# Side chains at the interface of a RaiA minibinder

The target is the ribosome-associated translation inhibitor RaiA from Verrucomicrobiota.

Target sequence: MTTTMRLNVQHLNIRSLDTLDSWVEKQIFALGRARQIDEANIRLVRLEDASPAYQVNVHLVTPGPDVYAETRDHTLRAAFAKAMAQLRGQITSRTTKRLQRLKSNIKARRGG

Starting minibinder sequence: SNAERAEIEDMAEIMVDPLKMGGNVEKIIEDAVELAKSFGGKAKKALIIMKKRFEKLAKENAGNPKVVKGIKKVIARLEKEIAKQ

This is the structural model for those sequences.
């Protein structure tokens, strides 16, 4: 029934530290509580000649459609936080957005 | 360099996060020392940068005594490492 999520963290021009990898893994596992994630591929990148210099790529393999985020920011932490926010939004918004749209239509009729 | 300082400060921010969830202070210390050593002759400067950022983080997390206690332990260990350099 439960399989351990396969998690791959790649580092390009970023020092690999256990606390960094653990920090990434904890946040990815937290996403897995909201939706089953079978595999997560994370790439942490420092771009040499770019501003913002940090890029994060995340690819989530789920029983449904794959989910992807690509973000950039001036620190790794900020780029990763943006990626997590985008992924959380995609994971939760499909049902929530539909419900909120329906609620708005009901309010508009009554306000009319 | 400014890029090296930013990286060191960013990593310190990441290292504090596990303390919010009851993380292992000794592991944080190990990684901080490992990061500093990767700068070779600049290891002492890297440790000082980390310590100053952890001091800032302690103030920012003053509302969470568990986190502050953990950060203070990290700072105390960094001071010992700096003295060795």
């Amino acid at each position: 029934m439960t399989t351990t999520m396969r998690l791959n963290v790649q580092h390009l021009n970023i020092r690999s530290l256990d606390t960094l990898d653990s920090w990434v893994e904890k946040q990815i596992f937290a996403l897995g509580r909201a939706r089953q994630i079978d595999e997560a591929n994370i790439r942490l990148v420092r771009l040499e000649d770019a501003s913002p210099a940090y890029q994060v790529n995340v690819h989530l393999v789920t029983p449904g459609p794959d989910v992807y985020a690509e973000t950039r920011d001036h620190t790794l932490r900020a780029a990763f936080a943006k990626a997590m926010a985008q992924l959380r939004g995609q994971i939760t918004s499909r049902t929530t957005k539909r419900l909120q749209r329906l609620k708005s239509n009901i309010k508009a009729r009554r306000g009319g | 360099s400014n890029a090296e300082r930013a990286e060191i400060e960013d990593m310190a921010e990441i290292m504090v996060d596990p303390l919010k969830m009851g993380g292992n202070v000794e592991k944080i210390i190990e990684d901080a020392v490992e990061l500093a050593k990767s700068f070779g002759g600049k290891a002492k400067k890297a440790l000082i940068i980390m310590k100053k950022r952890f001091e800032k983080l302690a103030k920012e997390n003053a509302g969470n005594p568990k986190v502050v206690k953990g950060i203070k332990k990290v700072i105390a260990r960094l001071e010992k490492e700096i003295a060795k350099q």

All structures and outcomes here are computed predictions rather than measurements, and real binding may differ.

## Where helices 1 and 2 meet the target

The first variant changes binder Glu7 to Gln and Ser38 to Thr. Glu7, in helix 1, grazes target Arg46 and Tyr54, while Ser38, in helix 2, just reaches target Arg15. The variant is predicted to bind far worse than the starting design, and the model cannot place it reliably. Removing a negative charge near arginines may cost attraction, but threonine's added branch could also be responsible.

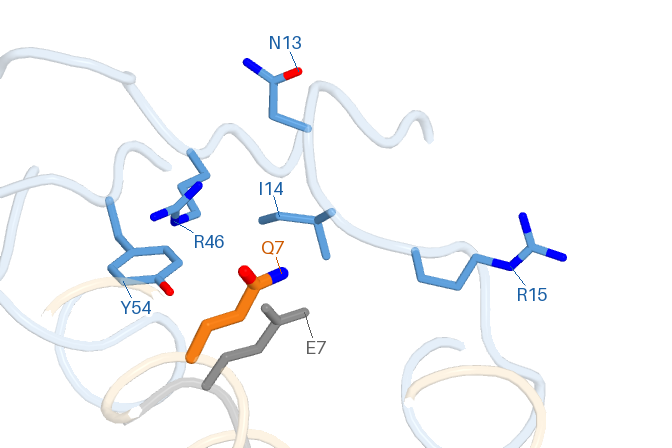
Binder Glu7 to Gln, with the old side chain in gray, the new one in orange, and target residues including Arg15, Arg46 and Tyr54 in blue. These views use one predicted model apiece and draw its polar contacts as dashes; the description keeps to bonds found in a majority of the models.

Again from the starting design, the next variant changes Met11 to Ile and Asp31 to Arg. Met11 lies against target Leu17 and Leu20. Asp31 touches target Leu17 and hydrogen-bonds to the backbone of Asp18 and Thr19 and to the Thr19 side chain. The result is a large predicted loss, with no dependable complex. Although arginine removes a like-charge pairing with target Asp18, it probably cannot reproduce the hydrogen bonds that aspartate accepts at the start of this target helix.

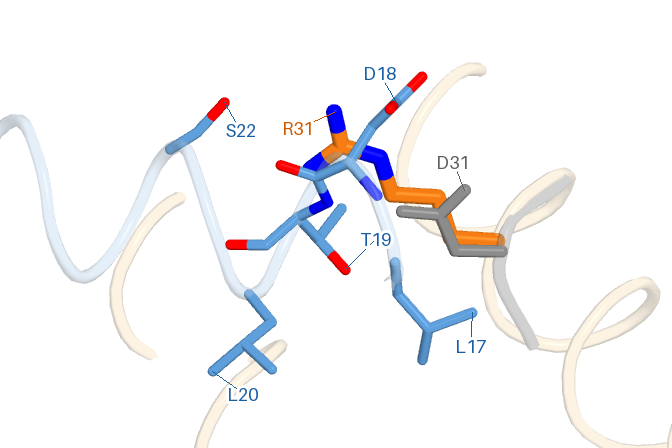
Binder Asp31 to Arg, overlaid on the earlier design's pose beside target Leu17, Asp18 and Thr19.

Another variant pairs Glu13 to Gln with Phe39 to Glu. Binder Glu13 rests against target Arg77, and Phe39 has no lasting target contact. By the model, this design is much less likely to bind, and its position is uncertain. Lost charge near Arg77 could matter, as could disturbed packing within the binder where an acid replaces an aromatic ring.

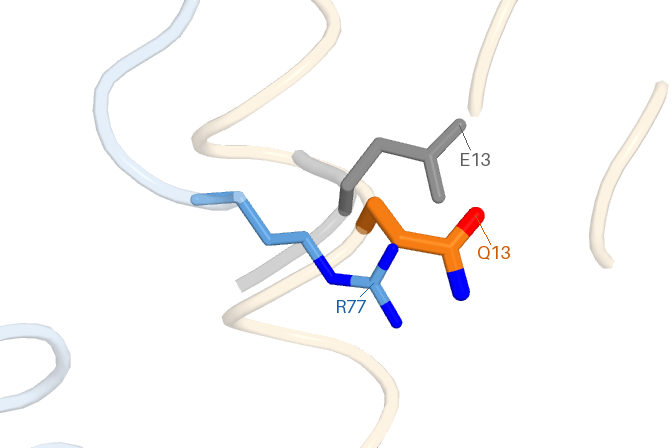
Binder Glu13 to Gln, next to target Arg77.

In helix 2, Asp31 to Thr and Ser38 to Trp alter the residue bonded to target Asp18 and Thr19 and the one brushing target Arg15. This is a far poorer predicted binder, with no trustworthy contacts to inspect. Threonine may be an inadequate substitute for the hydrogen-bonding carboxylate, or tryptophan may crowd the target loop.

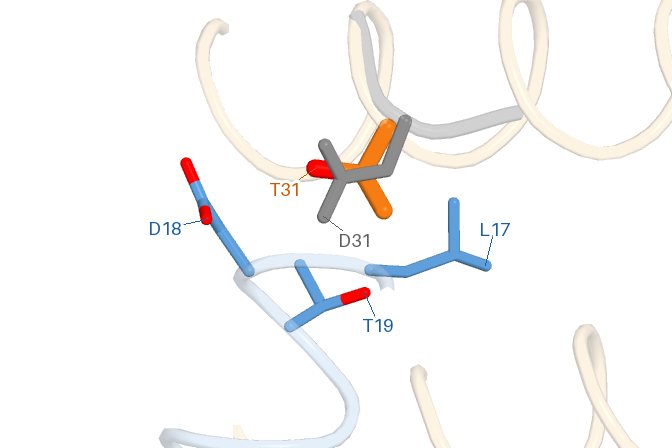
Binder Asp31 to Thr, superimposed on the earlier design's pose with target Leu17, Asp18 and Thr19.

Next come Ile14 to Leu and Glu34 to Leu. Binder Ile14 sits among target Leu20, Trp23 and Arg77, while Glu34 leans on target Leu17. The pair is expected to hurt badly, and no clear binding arrangement emerges. Leucine is about as hydrophobic as isoleucine but branches at a different carbon, so shape may matter at position 14. Its effect cannot be separated from that of Leu34.

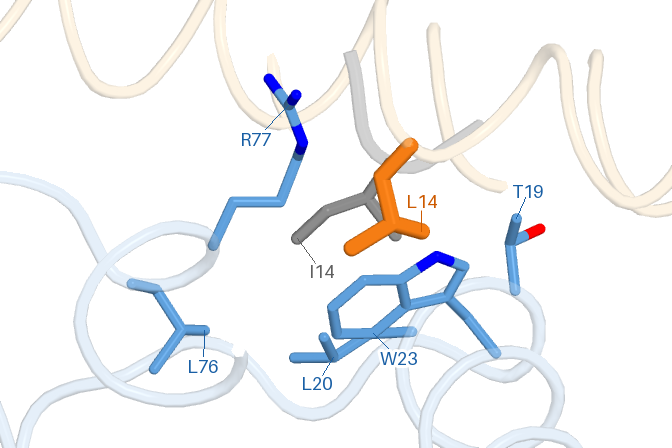
Binder Ile14 to Leu, among target Leu20, Trp23, Leu76 and Arg77.

## Around target Thr75, Leu76 and Arg77

The starting design, still the best design so far, now receives Asp10 to Glu and Lys27 to Ser. Binder Asp10 touches target Thr75, hydrogen-bonds to the backbone of Leu76 and Arg77, and forms a salt bridge with Arg77. Binder Lys27 forms a salt bridge with target Asp18. The variant is predicted to bind much worse and has no reliable placement. Serine cannot maintain the lysine's salt bridge, which is one plausible cause, and the longer acid may contribute.

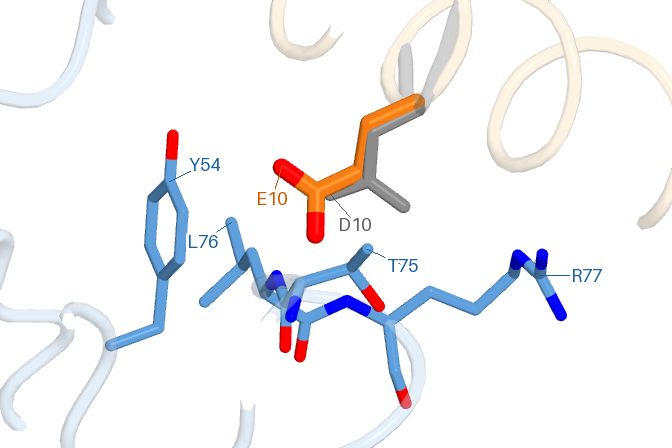
Binder Asp10 to Glu, overlaid on the earlier design's pose near target Thr75, Leu76 and Arg77.

Asp10 to Glu is then combined with Met11 to Phe, replacing the methionine that contacts target Leu17 and Leu20. Predicted binding is about unchanged, and neither replacement is kept. Glu10 retains the backbone hydrogen bonds but lacks the salt bridge, and Phe11 touches only Leu17. Elsewhere, binder Met15 and Lys27 reach target Thr19, and binder Asp17 gains a hydrogen bond to target Trp23. Glutamate can thus be tolerated at position 10, which casts suspicion on Ser27 in the previous variant, though Phe11 may be compensating here.

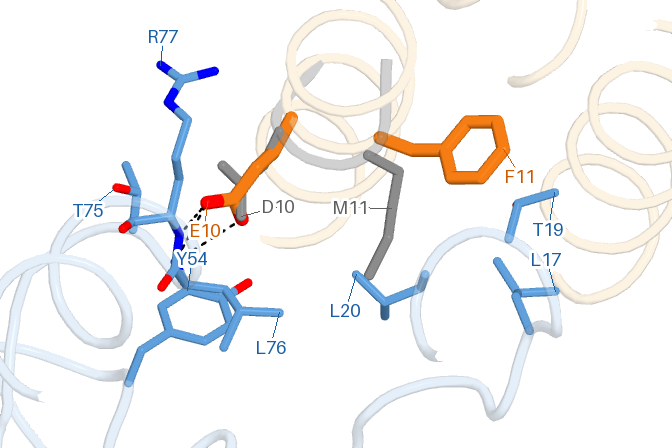
Binder Asp10 to Glu and Met11 to Phe, with target Leu17, Leu20, Thr75, Leu76 and Arg77.

Asp10 to Phe and Asp31 to Leu put hydrophobic side chains where the binder bonds to the target backbone, at Leu76 and Arg77 and at Asp18 and Thr19 respectively. The predicted loss is large, and the model finds no convincing complex. Backbone NH groups in a helix's first turn lack partners within the helix, and an aspartate can cap them. Both aspartates appear to serve this way, which neither new side chain can do.

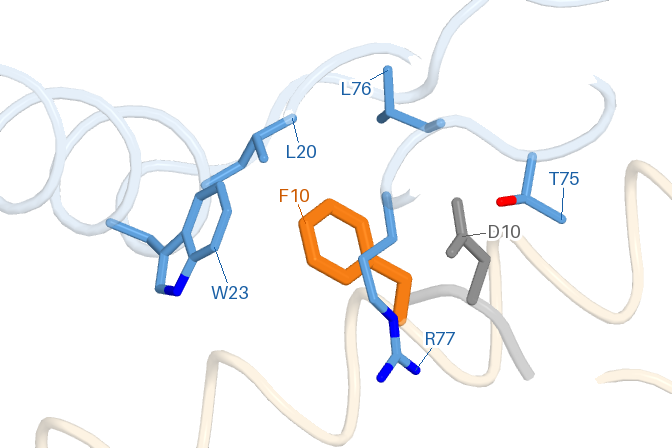
Binder Asp10 to Phe, near target Leu20, Trp23, Thr75, Leu76 and Arg77.

The following variant changes Asp10 to Thr, opposite target Leu76 and Arg77, and Asp17 to Phe, where the binder touches target Trp23. It is far less likely to bind, by the model, and its contacts are unresolved. Whatever an aromatic ring might offer beside tryptophan, the short, neutral threonine probably caps the target helix poorly. Losing the acid at position 17 may also be costly.

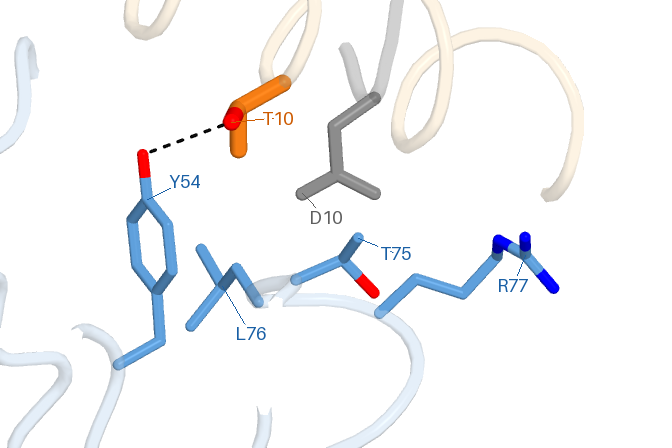
Binder Asp10 to Thr, facing target Tyr54, Thr75, Leu76 and Arg77.

Also in helix 1, Ala6 to Ile accompanies Glu13 to Asp. Ala6 makes no consistent target contact, while Glu13 lies against target Arg77. This variant is predicted to bind far better and becomes the best design so far, carrying both replacements forward. Ile6 lightly touches target His74 and Thr75, and Asp13 only skims Arg77. Binder Asp10 gains contact with target Leu76 while losing its salt bridge to Arg77, and binder Asp17 gains a hydrogen bond to target Trp23. The new side chains' own contacts hardly explain so large a gain, though together they may let the helix seat better.

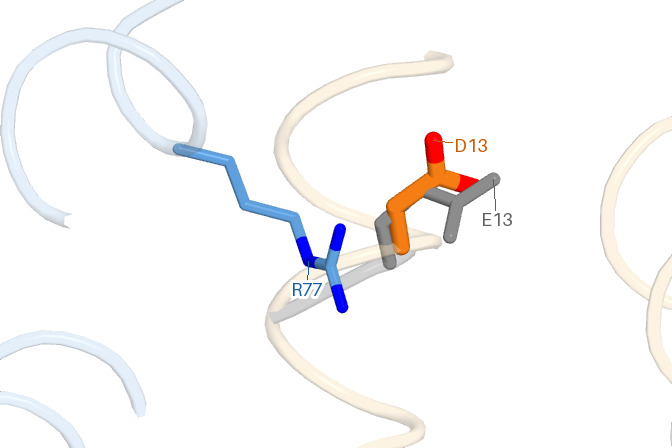
Binder Glu13 to Asp, beside target Arg77.

## Contacts with target Arg15, Trp23 and Leu76

On this new background, the replacements are Glu7 to Asp and Ser38 to Arg. Here binder Glu7 forms salt bridges with target Arg15 and Arg46, and Ser38 touches and hydrogen-bonds to Arg15. The pair is expected to hurt greatly. Asp7 keeps the bridge to Arg46 and hydrogen-bonds to target Tyr54 but loses Arg15, while Arg38 makes only glancing contact with target Asn13 and Arg15. Both positions give up polar bonds to Arg15, and a positive charge arrives beside it, which together may explain the loss.

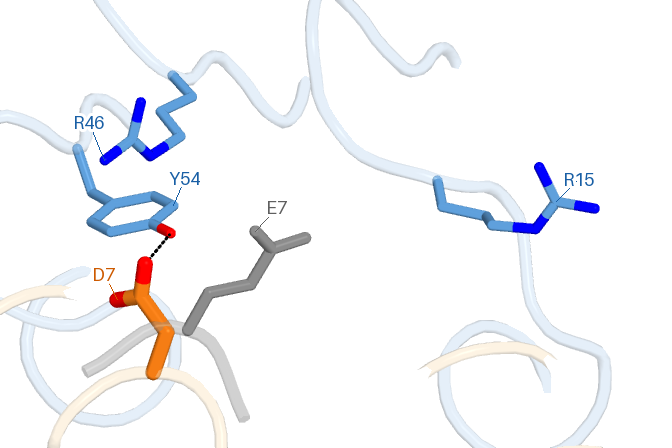
Binder Glu7 to Asp, with target Arg15, Arg46 and Tyr54.

The next variant changes Ile14 to Trp and Asp17 to Lys. Binder Ile14 nestles against target Leu20, Trp23 and Arg77, while Asp17 hydrogen-bonds to Trp23 and forms a salt bridge with Arg77. It is a much poorer predicted binder than the best design so far, without a settled position on the target. Tryptophan may be too bulky for the space, and lysine can neither accept the hydrogen bond nor pair with arginine.

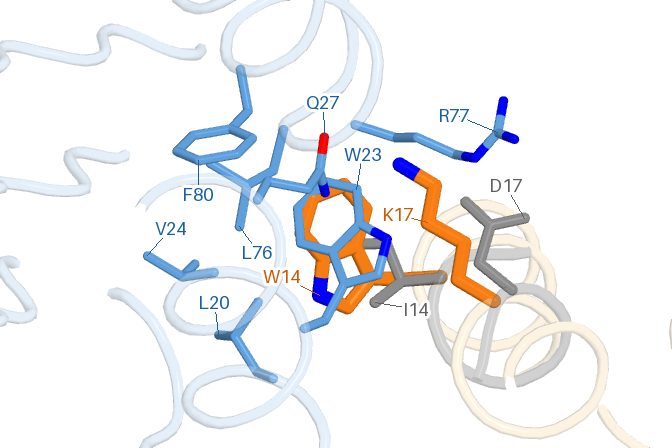
Binder Ile14 to Trp and Asp17 to Lys, superimposed on the earlier design's pose near target Leu20, Trp23, Gln27 and Arg77.

Ile6 to Gln and Asp10 to Tyr replace the binder's light contact with target His74 and Thr75 and its partner for the backbone of target Leu76 and Arg77. The outcome is a large predicted loss, with no reliable structure for the complex. Gln6 may contribute, but the result fits the other variants lacking an acid at position 10, suggesting that the carboxylate matters.

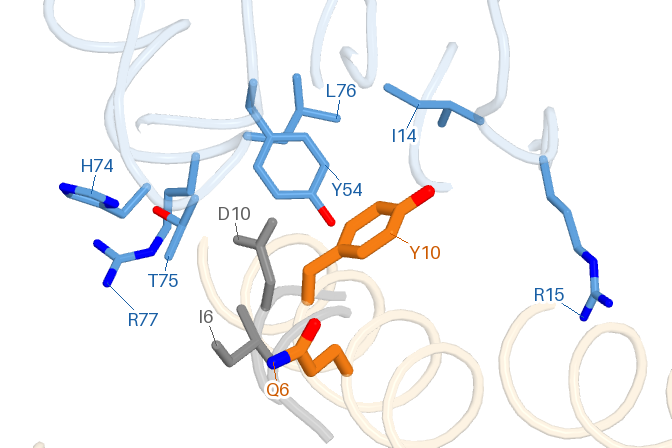
Binder Asp10 to Tyr and Ile6 to Gln, beside target His74, Thr75, Leu76 and Arg77.

Asp10 to Glu, at the same backbone site, is now paired with Glu34 to Asp, where the old side chain just reaches target Leu17. This variant is predicted to bind far worse. Glu10 preserves the aspartate's contacts, Asp34 has no persistent contact, and binder Met21 comes against target Lys26. These small shifts do not explain the size of the loss. Aspartate's short reach and low helix preference may count at position 34, or Glu10 may fit this background less well.

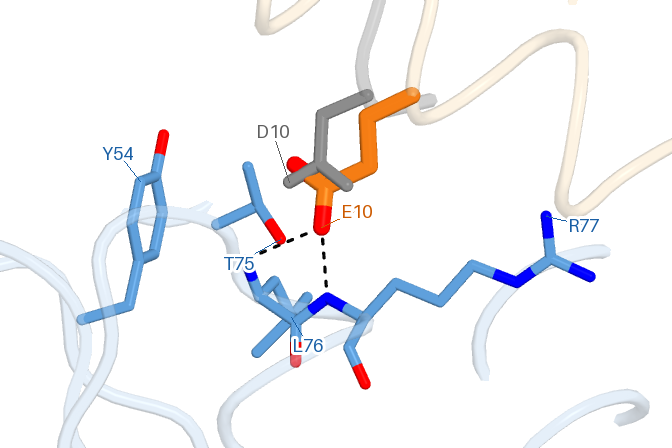
Binder Asp10 to Glu, opposite target Tyr54, Thr75, Leu76 and Arg77.

## The target's Leu17 loop and the surroundings of the interface

Two helix 2 replacements follow, Ile29 to Ala and Glu34 to Lys. Ile29 has no regular contact with the target, and Glu34 grazes target Leu17. The variant is more likely to bind, by the model, and becomes the best design so far. Lys34 rests against Leu17, Ala29 stays clear of the target, and binder Met11 picks up contacts with target Leu17 and Leu20. Lysine's long hydrocarbon stem plausibly suits the leucine, although an indirect effect of Ala29 cannot be excluded.

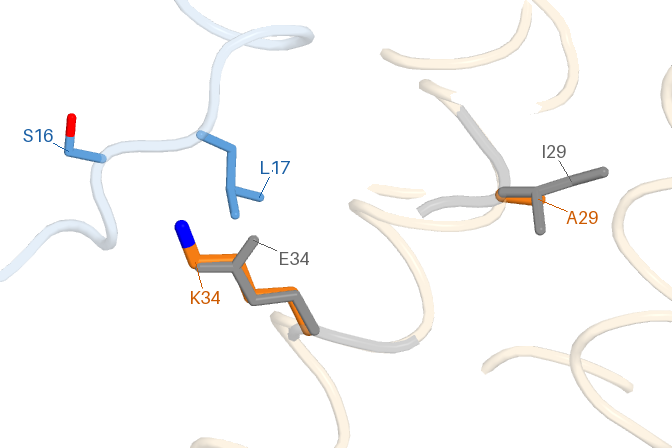
Binder Glu34 to Lys and Ile29 to Ala, with target Ser16 and Leu17.

With those retained, the next variant changes Pro18 to Ala and Leu35 to Phe. Binder Pro18 brushes target Thr19 and Trp23, and Leu35 lies against target Arg15 and Leu17. The result is a predicted gain, and both replacements are kept. The new residues have the same partners as the old, and binder Met11 loses contact with target Leu20, so the contacts offer no clear explanation. Alanine may steady helix 1 by supplying the backbone NH that proline lacks, and phenylalanine may cover the target loop more fully.

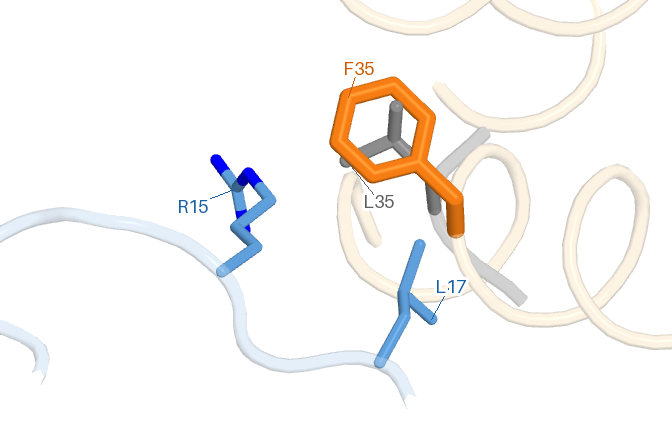
Binder Leu35 to Phe, against target Arg15 and Leu17.

Glu4 to Asp in helix 1 and Lys52 to Ser in helix 3 change binder residues that have no sustained target contact. Predicted binding stays about level with the best design so far, and neither is carried forward. Binder Asp13 settles against target Arg77, but both new residues remain outside the interface, which probably accounts for the indifference.

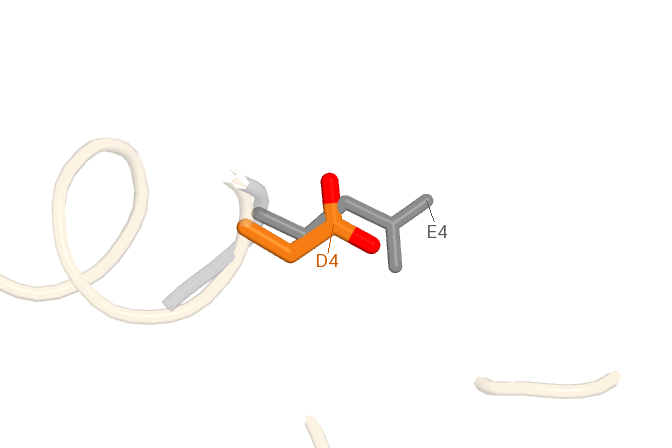
Binder Glu4 to Asp, with no target residue near enough to be shown.

## The interface as a whole

The best design overall carries Ala6 to Ile, Glu13 to Asp, Pro18 to Ala, Ile29 to Ala, Glu34 to Lys and Leu35 to Phe. It is predicted to bind far better than the starting design, and its interface is modelled with confidence.

Its sequence: SNAERIEIEDMADIMVDALKMGGNVEKIAEDAVKFAKSFGGKAKKALIIMKKRFEKLAKENAGNPKVVKGIKKVIARLEKEIAKQ

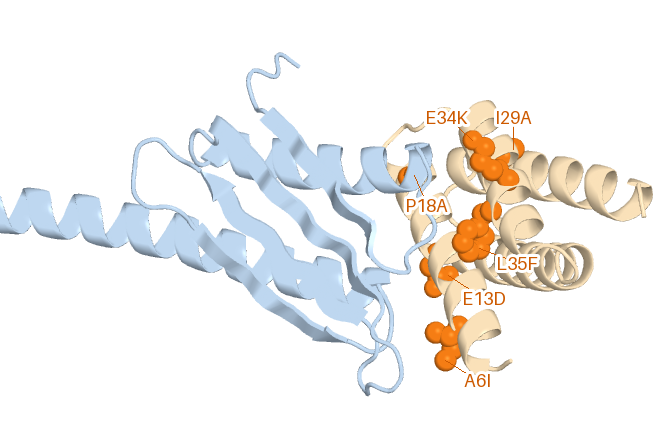
The final complex, with the target in pale blue, the binder in pale orange, and side chains that differ from the start as orange spheres.

The predictions favor a binder that offers carboxylates to the starts of two target helices: Asp10 to the backbone of target Leu76 and Arg77, and Asp31 to target Thr19. Between them, they favor hydrophobic side chains, with Ile14 against target Leu20, Trp23, Leu76 and Arg77, and Met11 against target Leu17. That leucine also takes the long side chain of binder Lys34 and the ring of Phe35, which joins Phe39 against target Arg15.

Around this center, the favored design matches the target's charges, pairing binder Glu7 with Arg15, binder Asp17 with Arg77 and binder Lys27 with Asp18. Asp17 also hydrogen-bonds to target Trp23, and the binder's small Ser38 to target Arg15. Binder Ile6, Asp13, Ala18 and Ala29 belong to favored pairs of replacements, as do Lys34 and Phe35, so their individual contributions are unknown.

With the same caution about pairs, the predictions argue against removing the acids at binder positions 10, 17 and 31, reshaping Ile14, shortening or neutralizing Glu7 or Lys27, and enlarging Ser38.